Fitting a nanobody to a PocR domain

How can one binder satisfy a surface that mixes oily side chains, charges and exposed backbone? This site on a PocR domain-containing protein from the Olavius algarvensis Delta 1 endosymbiont has all three. Covering nonpolar atoms releases water favorably, but buried polar groups need new partners. The structures and binding changes described here are all computed, not measured.

Target sequence: MRLTDIAPLETWRELEKKINARSGLNASVFDAEGIRITDYVNWANKLCPAIKGNEKGQSYICAVAHQNIAAQAAKTGRPVIETCDAGMLKLVVPIFINGDFLGVAGGCGCIGPDEAVDTFMISKTTRINAKKLLELAEEIPLMTRDVAVSNAGYIENEIVRLTRLLDKNLMKNPN

Starting nanobody: QVQLQESGGGLVQAGGSLRLSCAASGNIFSRYWMGWYRQAPGKEREFVAAISKSGTTVYADSVKGRFTISRDNAKNTVYLQMNSLKPEDTAVYYCASVNFGYWGQGTQVTVSS

This is the structural model for those sequences.
């Protein structure tokens, strides 16, 4: 079963728009293999597009952190709030149908009050000049842990709403 | 206050191996990229390798394929396995989280011909 079996692709794109509007995060829905299922983009900051537009930045900074954080959510069945390897907040909410992990919804691209962007290691990974990276990092939105928890709860409720009708139909179907 | 402590340096013949260790405080280890840097006499300090909390590794071109960085979460320790050592690898090796200003005191590695 895939996320597009639960709801049309446009429904998942609308969820991403709602997450972004509420939180300011780079909002995304990923399948169980860690692949984005939509092309929706509304960037939280100027830094993330520079990292994700760089092949090594996407592969070594964004994707590895995503894989680890998504795996943790799949294992526990609970939302995960962590930092990516650039030092920005990333949150994911796991999506299950009948105990099967189908993917995650969440976002990234804000900074916690006690966190900082690691422009030095981003530069080493991507070969982008570190002073350029500092410039791109100037207006990253702040997000406290309490607000991140609230956003994860919102996403969790939205996922429950989207999956509830399918679960009910699947349970009725045997008869 | 010591936050990062290197060990494992020494004298080794060219072609030989050494493993460096960096014991880190838990708040640095669990949050930041950890790296190795080296400085030969009369030269600028240079990047060797780094590892993220997620396990992503980055290497300088000069050591790629010969050096391996790894981490042991139970011991809050980062390792640098150095194989196929060359005289030009002779330097003081530092453990660091450079963006955040944490440096160890260094350990000497000397590779004889």
């Amino acid at each position: 079963m895939r996320l597009t079996d639960i709801a049309p692709l446009e429904t998942w794109r609308e969820l991403e728009k709602k997450i972004n509007a509420r939180s300011g995060l780079n909002a995304s829905v990923f399948d169980a293999e860690g692949i984005r299922i939509t092309d929706y983009v509304n960037w939280a900051n100027k830094l993330c597009p520079a990292i994700k537009g760089n092949e090594k930045g996407q592969s070594y900074i964004c994707a590895v952190a995503h894989q680890n954080i998504a795996a943790q959510a799949a294992k526990t069945g609970r939302p995960v709030i962590e930092t990516c390897d650039a030092g920005m907040l990333k949150l994911v909410v796991p999506i299950f149908i009948n105990g099967d992990f189908l993917g995650v919804a969440g976002g990234c691209g804000c900074i916690g009050p006690d966190e900082a962007v690691d422009t030095f290691m981003i530069s080493k990974t991507t070969r982008i000049n570190a002073k350029k990276l500092l410039e791109l990092a100037e207006e990253i939105p702040l997000m406290t842990r309490d607000v991140a928890v609230s956003n994860a709860g919102y996403i969790e409720n939205e996922i429950v709403r989207l999956t509830r009708l399918l679960d009910k139909n699947l349970m009725k179907n045997p008869n | 206050q010591v936050q990062l402590q290197e060990s494992g340096g020494g004298l080794v013949q060219a072609g030989g191996s050494l493993r460096l260790s960096c014991a880190a405080s838990g708040n640095i280890f669990s949050r930041y990229w950890m790296g190795w840097y080296r400085q030969a006499p009369g030269k600028e300090r240079e990047f060797v390798a780094a590892i993220s909390k997620s396990g992503t590794t980055v290497y300088a071109d000069s050591v790629k394929g010969r050096f391996t960085i790894s981490r042991d979460n139970a011991k809050n320790t980062v390792y640098l396995q150095m194989n196929s050592l060359k005289p030009e690898d002779t330097a003081v090796y530092y453990c660091a989280s450079v963006n955040f200003g944490y440096w160890g005191q260094g350990t000497q590695v000397t590779v004889s011909s």

Numbering runs sequentially along each chain, not by an antibody scheme. Substitutions are always in the binder, and each round modifies the parent sequence, the best design so far.

Round 1 changes serine 54 to leucine and asparagine 99 to phenylalanine. Ser54, in the CDR2 loop, hydrogen-bonds to target Asn68 and Asp85; Asn99, in CDR3, bonds to the backbone of target Val117 and Phe120. Does the modelled complex tighten or loosen?

Prediction: It loosens greatly. No reliable pose emerges, perhaps because neither new side chain can form hydrogen bonds.

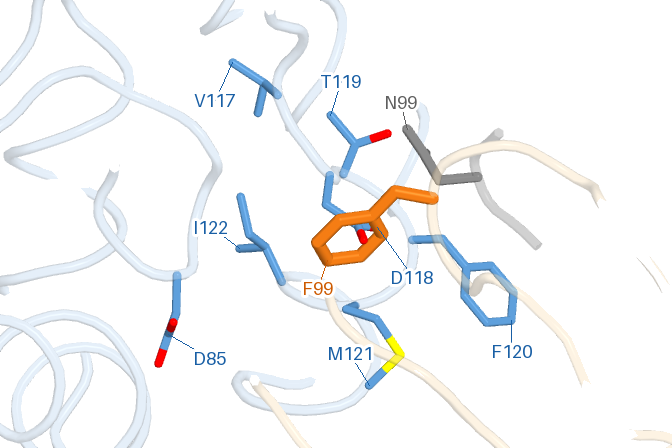
Asparagine 99 (gray) to phenylalanine (orange), overlaid on the parent pose near target Val117, Asp118 and Phe120 (blue). Here and below, any dashes link polar atoms that lie close in one sampled model; only those that persist from model to model count as bonds in the text.

Round 2 changes alanine 50 to valine, serine 54 to tyrosine and asparagine 99 to glutamine. The old residues touch target Met121, Val64 and Phe120, respectively. Would this variant bind weaker than the parent sequence, or stronger?

Prediction: Weaker, most likely. Tyr54 spreads over the target helix from Val64 to Ile69 and Val50 still meets target Met121, but Gln99 loses target Phe120 and binder Thr56 loses its bond to target Tyr60. The losses may outweigh the gain.

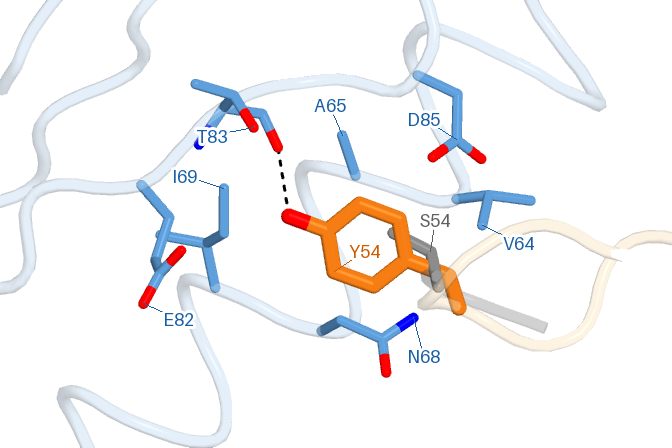
Serine 54 to tyrosine beside target Val64, Ala65, Asn68 and Ile69.

Round 3 changes threonine 56 to serine, valine 58 to glutamine and asparagine 99 to aspartate. The originals rest against target Tyr60, Met121 and Asp118, respectively. Is this set worth keeping?

Prediction: No, expected binding declines sharply. The binder's placement becomes uncertain; repulsion between its Asp99 and target Asp118 may contribute.

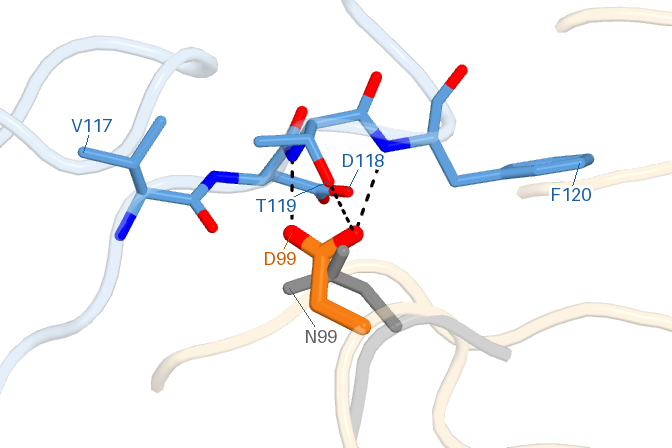
Asparagine 99 to aspartate near target Asp118 and Phe120.

Round 4 changes isoleucine 28 to leucine, threonine 56 to asparagine and asparagine 99 to glutamine. Ile28 has no lasting contact, while Thr56 and Asn99 bond to target backbone. Do these substitutions tighten or loosen the computed complex?

Prediction: They loosen it severely. Without a dependable structure, the cause is unclear.

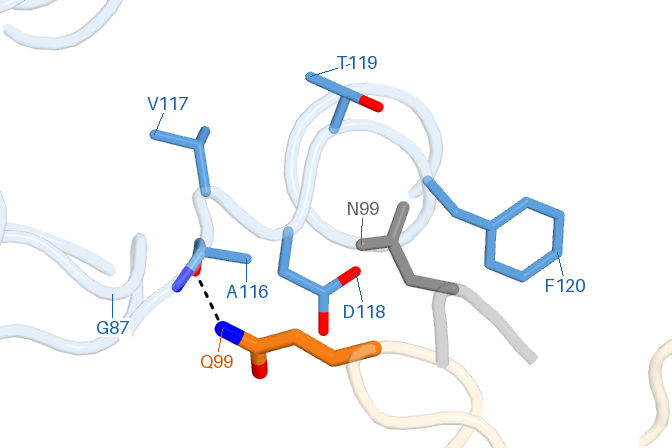
Asparagine 99 to glutamine near target Val117, Asp118 and Phe120.

Round 5 changes arginine 31 to asparagine, serine 54 to tyrosine and phenylalanine 100 to valine. Arg31, in CDR1, forms a salt bridge with target Glu115, Ser54 bonds to target Asp85, and Phe100 lies against target Ala116 and Asp118. Would binding be weaker or stronger?

Prediction: Stronger, most likely, and this becomes the parent sequence. Tyr54 covers target Val64, Ala65, Asn68, Ile69, Cys84 and Asp85 and bonds to the backbone of Thr83. Asn31 and Val100 contribute little contact, so the broad ring and its hydroxyl plausibly supply the gain, though tyrosine is not tested alone.

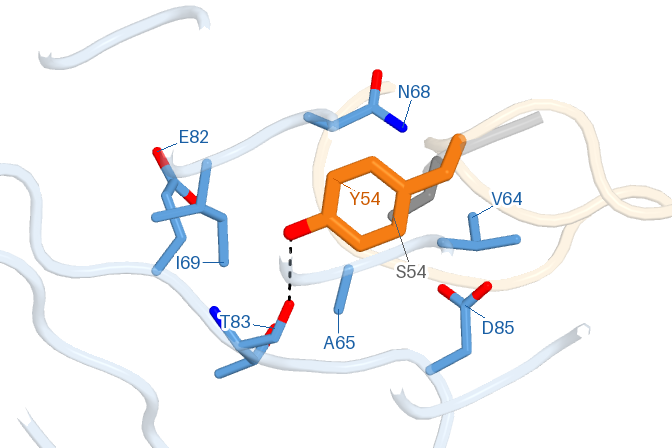
Serine 54 to tyrosine among target Val64, Asn68, Thr83 and Asp85.

Round 6 changes asparagine 99 to glutamine alone. In the new parent sequence, Asn99 touches only target Asp118. Is the substitution worth adopting?

Prediction: Yes, modelled binding improves, and it is carried forward. Gln99 keeps that contact and bonds to the backbone of target Ala116, probably thanks to its longer reach. The setbacks in rounds 2 and 4 may reflect the different residues accompanying it.

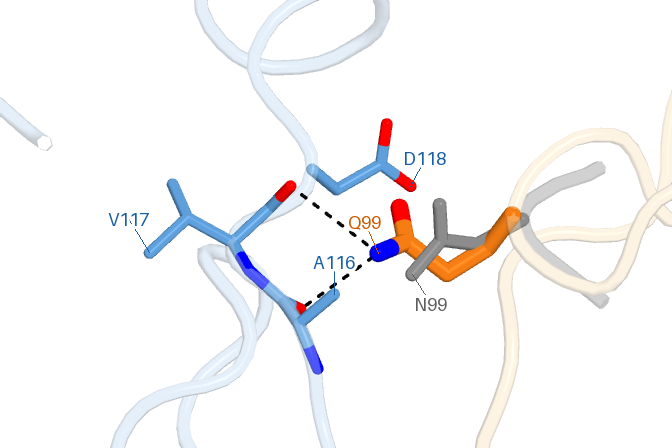
Asparagine 99 to glutamine beside target Ala116, Val117 and Asp118.

Round 7 changes serine 52 to tyrosine and valine 58 to isoleucine. Ser52 hydrogen-bonds to target Asp85, and Val58 nestles against target Met121, Lys124 and Thr125. In the model, does the complex tighten or loosen?

Prediction: It loosens markedly. Binder positions 52 and 33 both lose their bonds to target Asp85, and Ile58 loses target Thr125. The bulky ring probably disrupts a close polar fit.

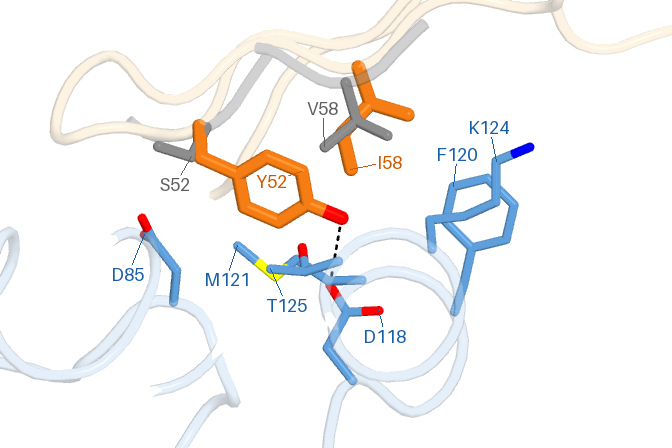
Serine 52 to tyrosine and valine 58 to isoleucine near target Asp85, Met121 and Lys124.

Round 8 changes alanine 50 to glutamate and glutamine 99 to glycine. Ala50 touches target Met121, while Gln99 bonds to target Ala116. Would the variant bind weaker or stronger?

Prediction: Far weaker, most likely. The model settles on no clear arrangement. Placing a charge against methionine and removing the glutamine amide could both be costly.

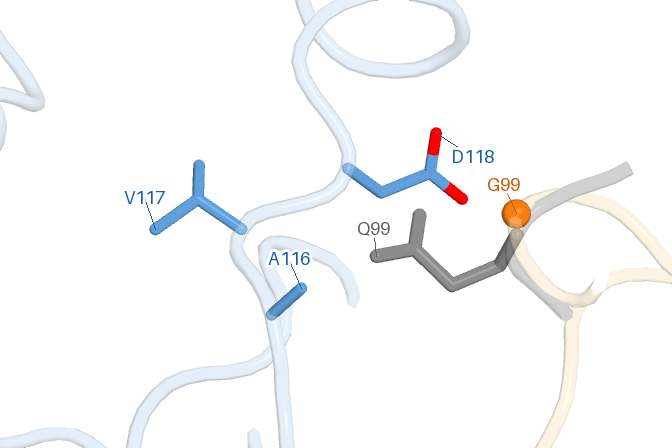
Glutamine 99 to glycine, overlaid on the parent pose near target Ala116 and Asp118.

Round 9 changes alanine 50 to glycine and valine 58 to leucine. Both of these CDR2 residues lean on target Met121. Would the pair be worth keeping?

Prediction: No, computed binding falls steeply, leaving no trustworthy pose. Losing a methyl group and moving a branch point may spoil the fit around the methionine.

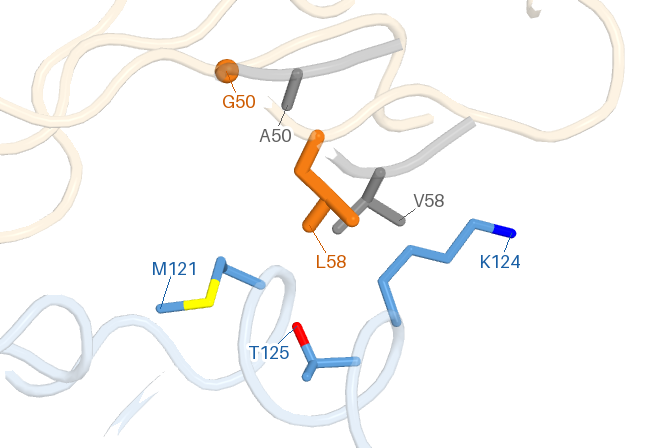
Valine 58 to leucine and alanine 50 to glycine near target Met121, Lys124 and Thr125.

Round 10 changes threonine 56 to isoleucine. Thr56 now only grazes target Tyr60, Val64 and Asp85. Does this tighten or loosen the modelled complex?

Prediction: It loosens the complex, so threonine stays. Ile56 does settle against target Tyr60 and Val64, and the contacts do not explain the decline.

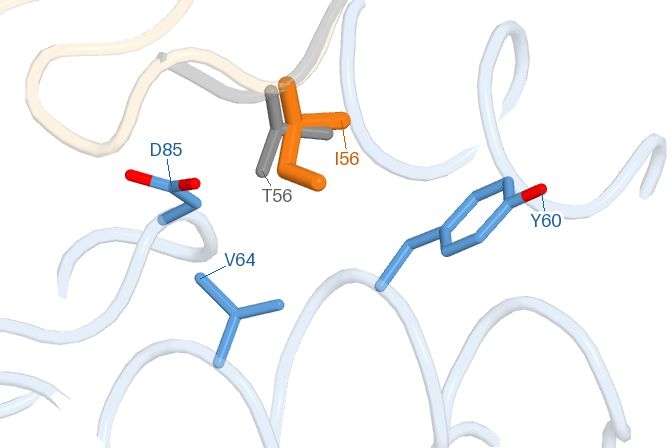
Threonine 56 to isoleucine beside target Tyr60, Val64 and Asp85.

Round 11 changes only alanine 50 to valine, where the alanine methyl meets target Met121. Would binding be weaker or stronger?

Prediction: Much weaker, most likely, with no well-defined complex. Space here seems limited, although the different sequence of round 2 accommodates valine without losing its pose.

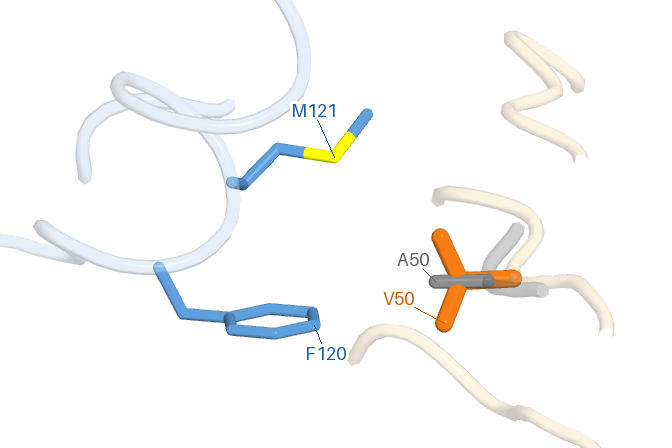
Alanine 50 to valine near target Phe120 and Met121.

Round 12 changes alanine 50 to aspartate, at the same contact with target Met121. Is this one worth adopting?

Prediction: No, expected binding drops heavily, and the pose is unresolved. A carboxylate would probably shed water here without finding a partner, and target Asp118 may repel it.

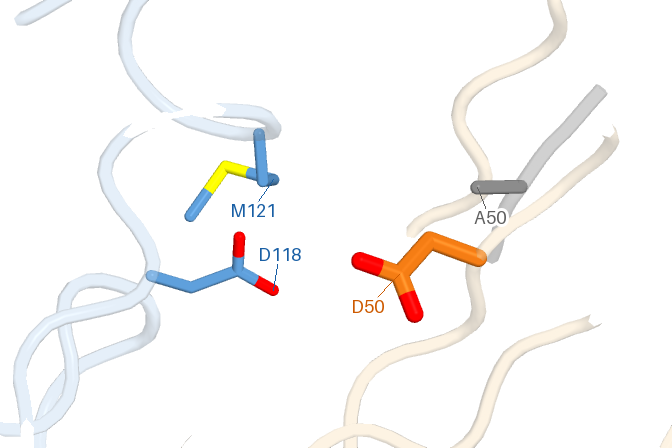
Alanine 50 to aspartate near target Asp118 and Met121.

Round 13 changes serine 52 to alanine and tyrosine 54 to lysine. Ser52 bonds to target Asp85, and Tyr54 spans the target patch around Val64 and Cys84. Does the computed complex tighten or loosen?

Prediction: It loosens greatly. No convincing geometry remains, possibly because the serine hydroxyl and the aromatic face disappear together.

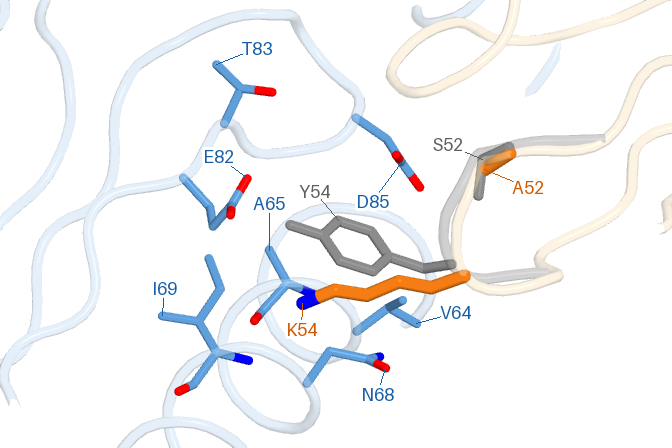
Tyrosine 54 to lysine and serine 52 to alanine, overlaid on the parent pose near target Val64, Asn68 and Asp85.

Round 14 changes tyrosine 32 to valine and alanine 50 to valine. Tyr32 brushes target Glu115, and Ala50 meets target Met121. Would this variant bind weaker or stronger?

Prediction: Far weaker, most likely, and it cannot be placed reliably. Round 11 suggests that Val50 is enough to account for this.

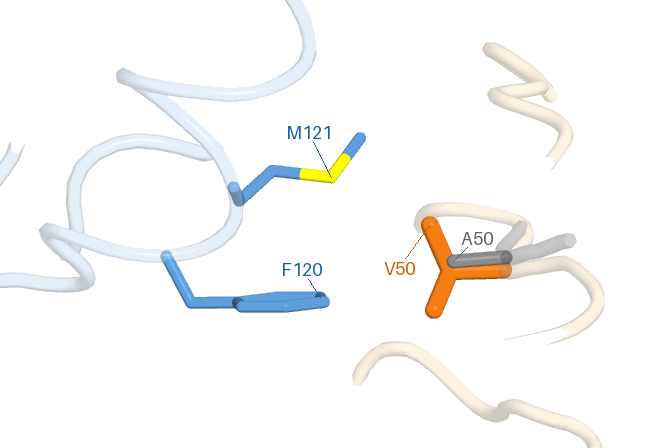
Alanine 50 to valine beside target Phe120 and Met121.

Round 15 changes asparagine 31 to arginine and threonine 56 to isoleucine. Asn31 only skims target Glu82, as Thr56 does target Tyr60, Val64 and Asp85. Is the pair worth keeping?

Prediction: Yes, modelled binding improves, and both are kept. Arg31 regains the salt bridge to target Glu115 and Ile56 rests on target Tyr60 and Val64, although binder Lys53 loses its bridge to target Glu82. Since isoleucine alone is unfavorable in round 10, arginine probably drives the gain.

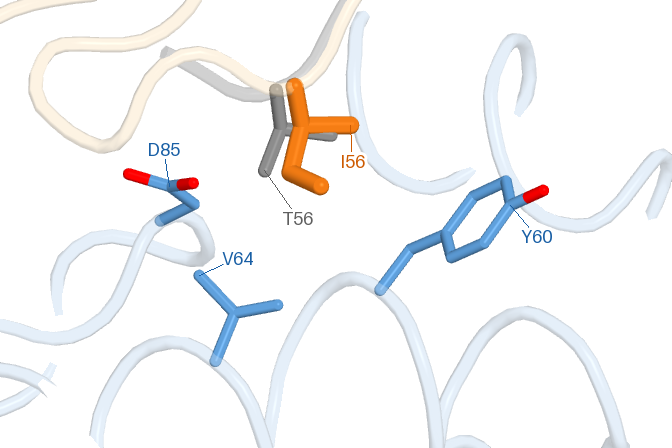
Threonine 56 to isoleucine near target Tyr60 and Val64.

This variant is the best overall and is predicted to bind far better than the start, from which it differs by Tyr54, Ile56, Gln99 and Val100.

Final nanobody: QVQLQESGGGLVQAGGSLRLSCAASGNIFSRYWMGWYRQAPGKEREFVAAISKYGITVYADSVKGRFTISRDNAKNTVYLQMNSLKPEDTAVYYCASVQVGYWGQGTQVTVSS

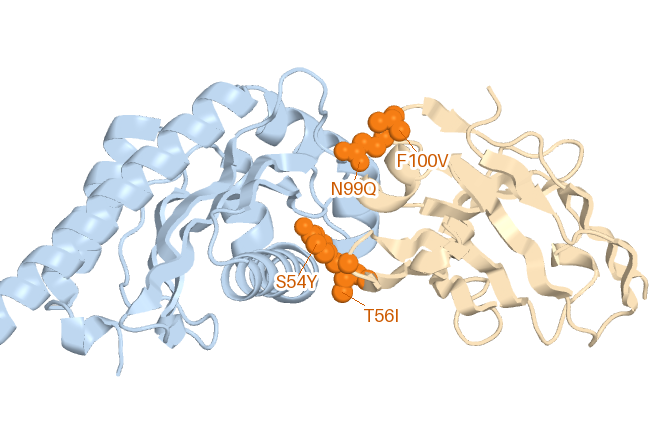
The whole final complex, with the target pale blue, the binder pale orange and side chains that differ from the start as orange spheres.

What does this target want? The predictions favor a tyrosine at binder position 54 to cover the target helix around Val64, a glutamine at 99 to reach target backbone, and an arginine at 31 to pair with target Glu115. They favor keeping binder Trp33 and the small, polar Ser52 bonded to target Asp85. Compact, nonpolar Ala50 and Val58 suit target Met121, while framework Tyr37 and Phe47 cover target Phe120. Binder Ile56 and Val100 have no demonstrated benefit of their own.

The predictions argue most directly against charge or extra bulk at binder position 50. From combined substitutions, and so less certainly, they also disfavor replacing Ser52, enlarging Val58, putting leucine or lysine at 54, and removing the amide at 99.